Designing a minibinder for a bacterial topoisomerase

The target is DNA topoisomerase IA from Leifsonia psychrotolerans, possibly a single domain of it.

Target sequence: MTKLLSSSTGVTVKNGKVKINGVDKMTVDELADIYNDTLHNMDADQATLGSYVPKDPASYEQIAGKAGDAHFSLDPSKWAETQKKYDLTNNEMYELLNKPFLNEIIEKELPVRFTHDLEANARTFLGRELKYLTDNRYKFSPKSLFAYPPGK

Starting binder: QGINLTKEEAKEIIKRAKKVKDEFLKKSTNKKLKELAIFVLENMEKNLEDEDNIFQILFEYYAMEEIADQ

Backbone model:
């Protein structure tokens, strides 16, 4: 868990405690338990990102599950419970959970499918996730909606 | 996790969330879930004024519906 937080903004880990901007938020073990609950199909050779639409087969996690792709998913009420319990903003949730997931994808050199048009979603977590991948040398293909690791 | 929203769309979603929360608070005896519903609405209102997080208002609406379905 600690290595996955190395590029998370304002996040430090000391003595098994996760701090954000100098404020203790949780233990590393507490974060690891939540993070593990977000992970699905991480042994797959492809990942899927997209937009959540509840009770809809076009929701990204439904598409990813059908394809057997690695993906991040946490129910909206569980997301809210976590934020309240640990006093976390949405940006802090991204830094502690979404970014560590992307770091695993980058380390595994997985190609990433995007299930939704990024022009419509540019100012969302999905847009941030694509930017993070391209900052880490992934190449995005707008025609296929795939992002490929470097050297592929 | 999110969809681009105009500020006007986000305001309408918050108005719907207030109704869901108020109905849930009247019917529920679960103190922890009632506090969570209040917290969710407060987050939605904060995100309305933050351009980089306004998209989360729809996801937070889905959280409100899940809480109310408990």
């Amino acid at each position: 868990m600690t290595k996955l937080l190395s590029s998370s903004t304002g996040v430090t880990v000391k003595n098994g405690k996760v701090k954000i901007n100098g404020v203790d938020k949780m233990t590393v073990d507490e974060l690891a338990d939540i993070y593990n609950d977000t992970l699905h199909n991480m042994d797959a050779d492809q990942a899927t990102l997209g937009s959540y639409v509840p009770k809809d087969p076009a929701s990204y996690e439904q598409i990813a599950g059908k394809a057997g792709d690695a993906h991040f998913s946490l129910d909206p009420s569980k997301w809210a419970e976590t934020q309240k319990k640990y006093d976390l903003t949405n940006n802090e949730m991204y830094e502690l959970l979404n970014k560590p997931f992307l770091n695993e994808i980058i380390e595994k050199e997985l190609p990433v499918r995007f299930t939704h048009d990024l022009e419509a979603n540019a100012r969302t977590f999905l847009g941030r996730e694509l930017k993070y991948l391209t900052d880490n040398r992934y190449k995005f293909s707008p025609k296929s909606l795939f992002a490929y690791p470097p050297g592929k | 996790q999110g969809i681009n929203l105009t500020k006007e769309e986000a305001k309408e979603i918050i108005k719907r969330a207030k109704k869901v929360k108020d109905e849930f608070l009247k019917k529920s005896t679960n103190k922890k879930l009632k506090e969570l519903a209040i917290f969710v609405l407060e987050n939605m209102e904060k995100n309305l004024e933050d351009e980089d997080n306004i998209f989360q208002i729809l996801f937070e609406y889905y959280a409100m519906e899940e809480i109310a379905d408990q």

All structures here are modelled, and every effect on binding comes from calculation rather than experiment.

Problem: What happens when the binder takes F to E at position 39 and E to D at position 66?

Solution: The mutant is predicted to bind far worse and has no reliable pose. In the starting design, F39 on helix 2 rests against target Q83 and K84, while E66 on helix 3 hydrogen-bonds to target S77. Losing the ring or shortening the acid could be responsible.

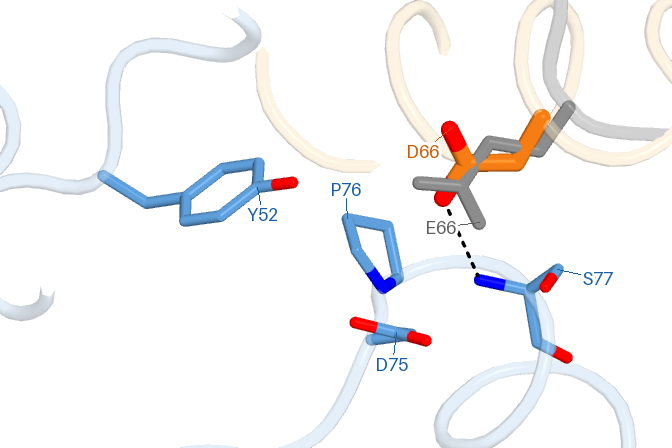
E to D at binder position 66 near target D75, P76 and S77, with the old side chain gray, the new one orange and the target blue. Only one of the repeated predictions is pictured each time, with dashes for its possible hydrogen bonds; the text counts only contacts that most of the models share.

Problem: What about E to M at position 66 alone?

Solution: This is predicted to diminish binding. Methionine still touches target P76 and S77 but loses the hydrogen bonds to the side chain and backbone of S77. These seem to outweigh any relief from removing a negative charge near target D75.

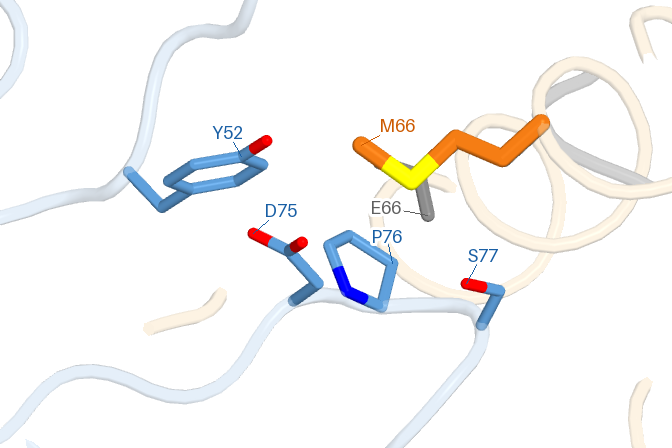
E to M at position 66, beside target D75, P76 and S77.

Problem: How does Q to M at position 56 fare?

Solution: It is predicted to boost binding, and the mutant becomes the current lead. This helix 3 residue keeps its contacts with target N90 and F125 and adds W79. A flexible, nonpolar side chain probably suits those aromatic rings better than an amide does.

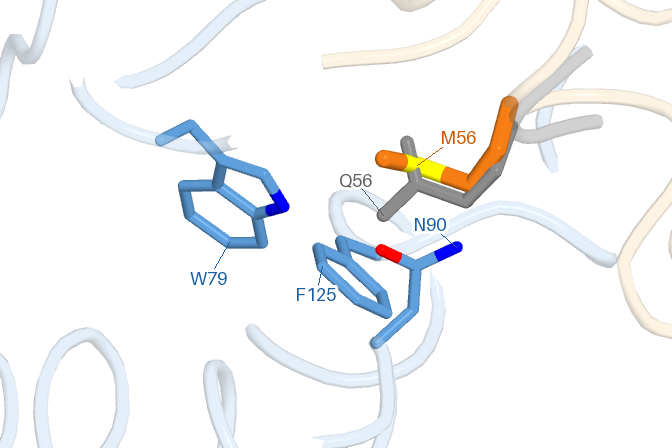
Q to M at position 56, with target W79, N90 and F125.

Problem: What follows from Y to L at position 62?

Solution: The mutant scores about level with the current lead and is not kept. Leucine preserves the packing on target P54 and P76 and also touches Y52, while binder L58 reaches P54. Nonpolar bulk appears sufficient here.

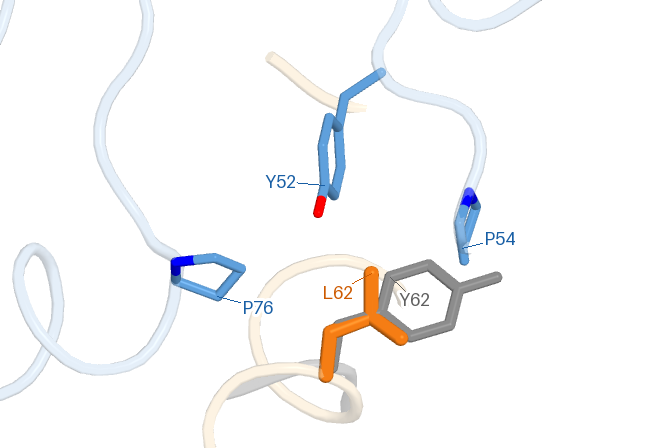
Y to L at position 62, with target Y52, P54 and P76.

Problem: Next on helix 3, what does E to V at position 60 do?

Solution: The calculation strongly disfavors it and finds no dependable pose. E60 hydrogen-bonds to target N90, which a valine side chain cannot do. Valine is also a poorer helix former, so either property might matter.

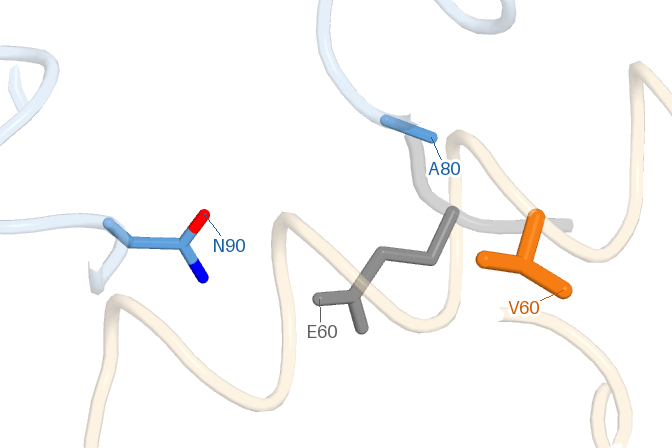
E to V at position 60, overlaid on the earlier pose near target A80 and N90.

Problem: Suppose we pair Q to E at position 1 with E to T at position 60?

Solution: Predicted binding falls sharply, and the placement is uncertain. Binder Q1 lies against target W79, where a charge may be unwelcome, and threonine may be too short to reach target N90. Their effects cannot be separated.

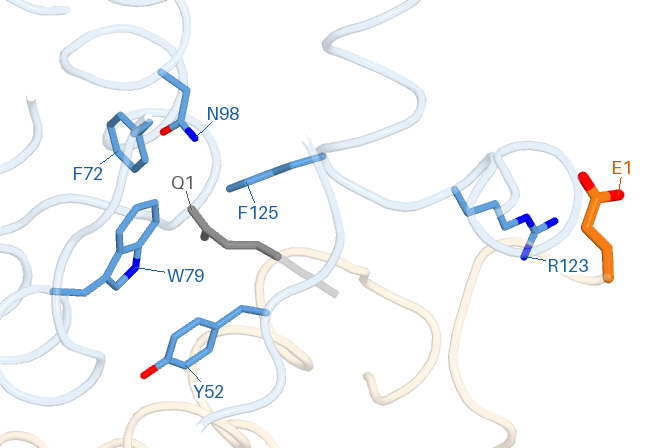
Q to E at position 1, overlaid on the earlier pose near target W79, N98 and F125.

Problem: What comes of F to V at position 59 with A to H at position 63?

Solution: This mutant scores far below the current lead, without a trustworthy pose. Binder F59 nestles among target Y52, P76 and W79, and A63 sits against P76. Valine could leave a gap, or histidine could crowd the proline.

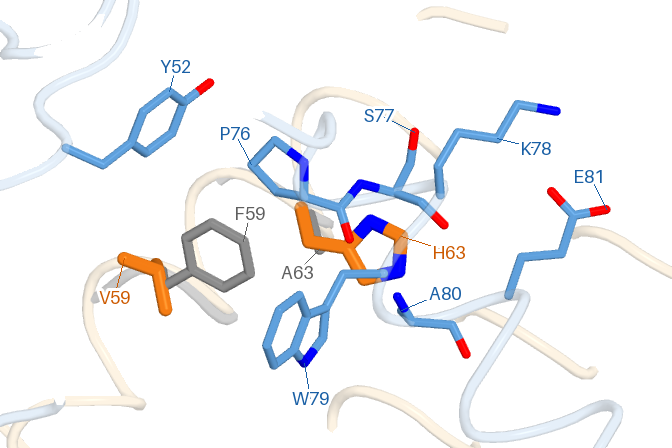
F to V at position 59 and A to H at position 63, overlaid on the earlier pose near target Y52, P76 and W79.

Problem: On helix 2, how does E to Q at position 35 compare?

Solution: It is predicted to bind much worse, with no convincing pose. E35 only grazes target K84, so the contacts do not explain the size of the drop, although lost charge attraction might contribute.

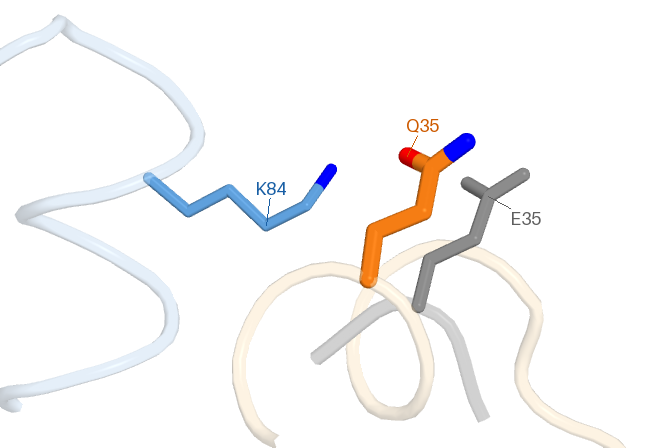
E to Q at position 35, overlaid on the earlier pose near target K84.

Problem: What if we make F to Y at both positions 39 and 59?

Solution: Predicted binding is essentially unchanged, so the current lead stays. Both rings keep their packing, with Y39 adding a hydrogen bond to the backbone of target Q83 and Y59 to that of target L74. Binder Q1 and E65 also gain polar links to target N98 and K55. Such bonds may merely repay the cost of displacing water.

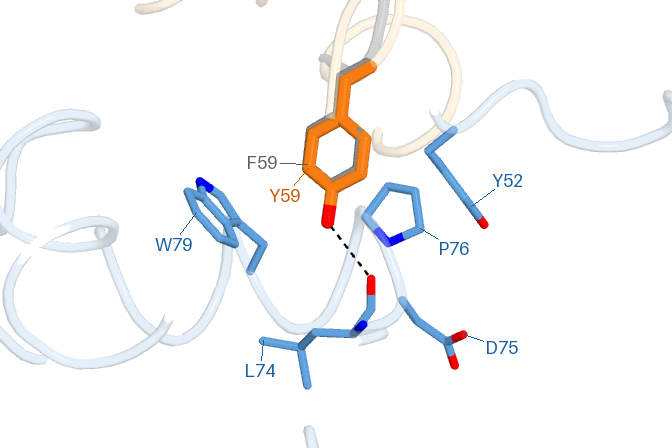
F to Y at position 59, with target Y52, L74, P76 and W79.

Problem: Where do Q to G at position 1 and L to V at position 36 take us?

Solution: Together they are predicted to diminish binding. Glycine gives up the packing on target W79 and only brushes the surface. Valine retains leucine's partners, target A80, E81 and K84, but may fit them less snugly. A new salt bridge from binder D52 to target R123 does not make up the difference.

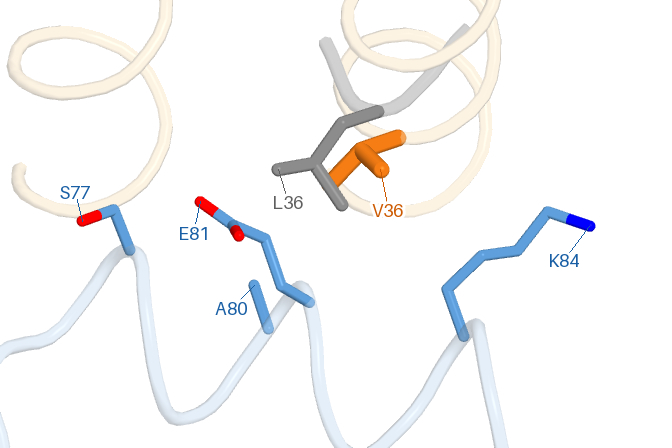
L to V at position 36, with target A80, E81 and K84.

Problem: How about E to Q at position 60 with A to D at position 63?

Solution: The pair is heavily disfavored by the calculation, leaving the pose unresolved. Glutamine could in principle still bond to target N90, but lacks glutamate's charge. Aspartate would bring a charge to alanine's nonpolar contact with target P76. Either might do the damage.

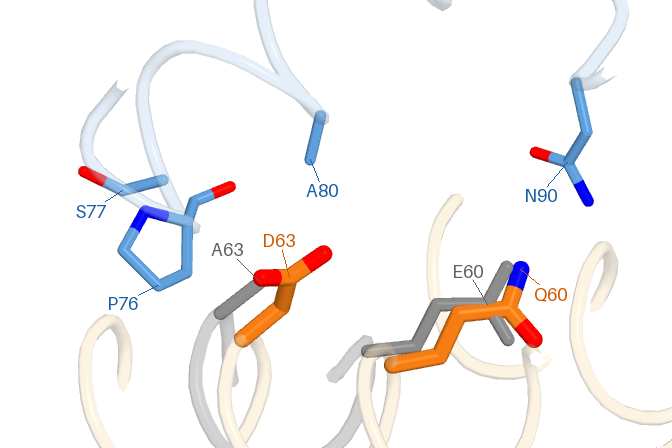
E to Q at position 60 and A to D at position 63, with target P76, S77, A80 and N90.

Problem: What results from F to D at position 39 and A to R at position 63?

Solution: The mutant is predicted to bind far worse and cannot be placed reliably. It removes the ring lying on target Q83 and K84 and puts a long, charged side chain where alanine meets target P76. Crowding is plausible, though position 63 is never tested alone.

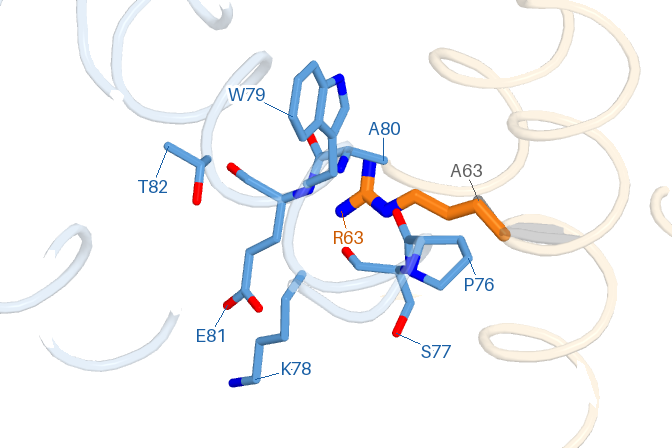
A to R at position 63, overlaid on the earlier pose near target P76, S77 and A80.

Problem: What does L to V at position 36 do alongside F to I at position 55?

Solution: The result scores well below the current lead, a large drop. V36 keeps the same partners, but I55 holds only target T124, losing F125. Binder M56 also leaves target W79, and binder N4 loses its hydrogen bond to target A120. These losses suggest a wider shift that neither mutation can be blamed for alone.

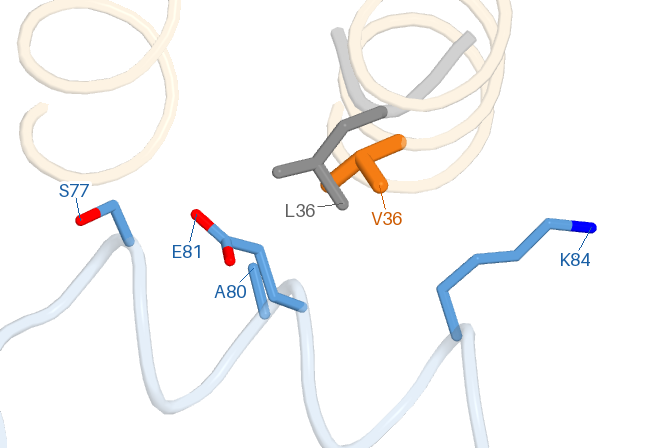
L to V at position 36, with target S77, A80, E81 and K84.

Problem: What does F to Y at position 39 do by itself?

Solution: The calculation is indifferent, and the mutation is not adopted. Tyrosine again packs against target Q83 and K84 and bonds to the Q83 backbone. The ring seems to matter more than the hydroxyl.

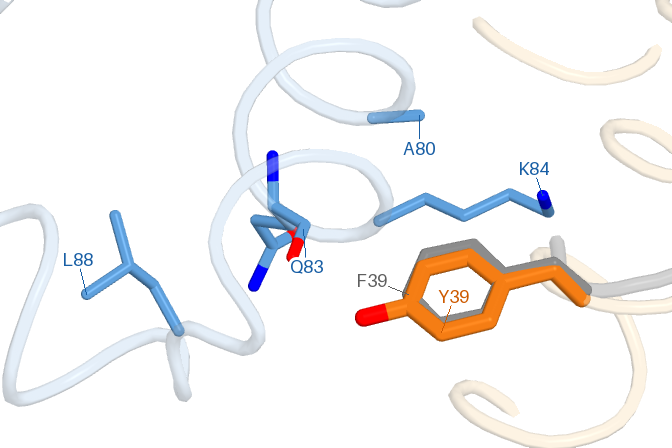
F to Y at position 39, with target A80, Q83 and K84.

Problem: Now combine I to T at position 3 with F to M at position 55. What changes?

Solution: Predicted binding holds steady, as does the current lead. Loop position 3 makes only glancing contact either way. M55 keeps target T124 and trades F125 for R123, while binder D69 gains a salt bridge to target K55. Contact between position 55 and target F125 therefore looks dispensable, at least in this combination.

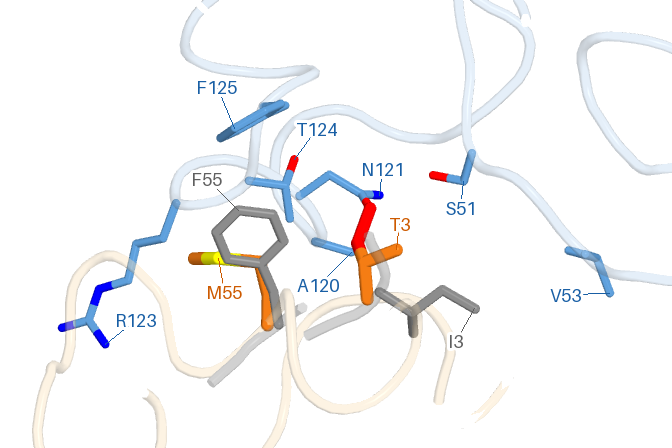
I to T at position 3 and F to M at position 55, with target N121, R123, T124 and F125.

Problem: How does E to L at position 66 perform?

Solution: It scores below the current lead. Like methionine, leucine contacts target P76 and S77 without glutamate's hydrogen bonds. S77 lies near the start of a helix, where exposed backbone NH groups plausibly favor an acceptor.

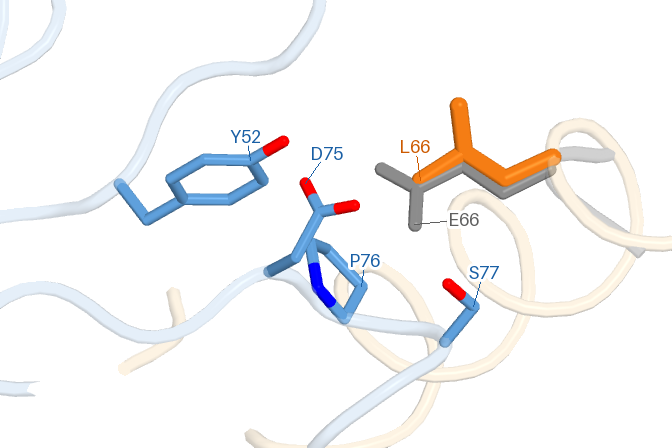
E to L at position 66, beside target D75, P76 and S77.

Problem: What happens with F to W at position 39 and E to K at position 49?

Solution: The pair is predicted to boost binding and becomes the current lead. The larger ring adds target A80 to its contacts with Q83 and K84, while position 49 has no lasting target contact before or after. Binder N53 replaces E60 in bonding to target N90, so that E60 bond is not essential. Broader packing is a plausible cause, but neither mutation is tested alone.

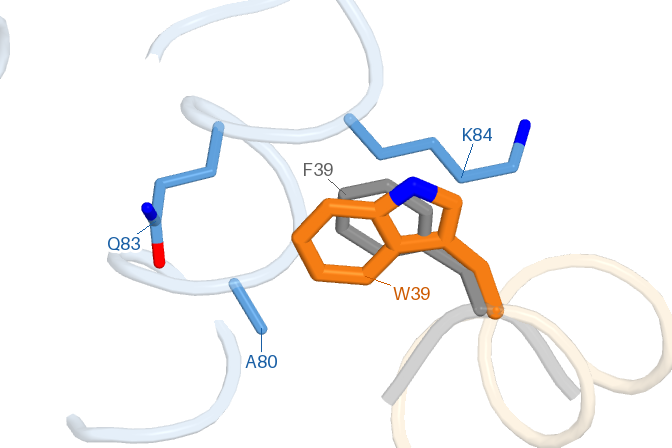
F to W at position 39, with target A80, Q83 and K84.

This mutant is the best overall. It carries F to W at position 39, E to K at position 49 and Q to M at position 56, has a confidently modelled interface, and is predicted to bind better than the starting design.

Final binder: QGINLTKEEAKEIIKRAKKVKDEFLKKSTNKKLKELAIWVLENMEKNLKDEDNIFMILFEYYAMEEIADQ

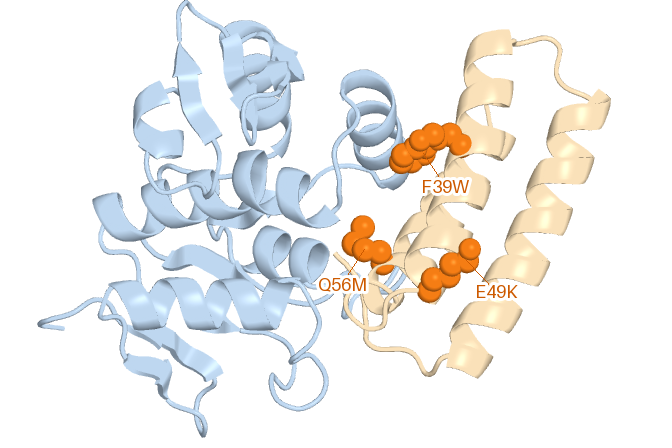
The final complex, with the target pale blue, the binder pale orange and the side chains that differ from the start as orange spheres.

What, then, does this target want? The predictions favor nonpolar packing along its helix from P76 to K84 and on nearby Y52 and P54. On the binder, that means an aromatic ring at 39, methionine at 56, phenylalanine or tyrosine at 59, and tyrosine or leucine at 62. Leucine at 36, phenylalanine or methionine at 55, alanine at 63 and glutamine at 1 also look worth keeping, though the evidence comes from paired mutations.

Among polar residues, the predictions favor glutamate at 66 to bond with target S77, and retaining glutamate at 35 and 60 for less clear reasons. The final model also has binder N47 and N53 bonding to target N90, E51 and D52 pairing with target R123, and E65 pairing with target K55. The calculation argues against nonpolar replacements at 66 and valine at 60 and, more tentatively, against acids at 39, a small residue at 59, and bulk or charge at 63.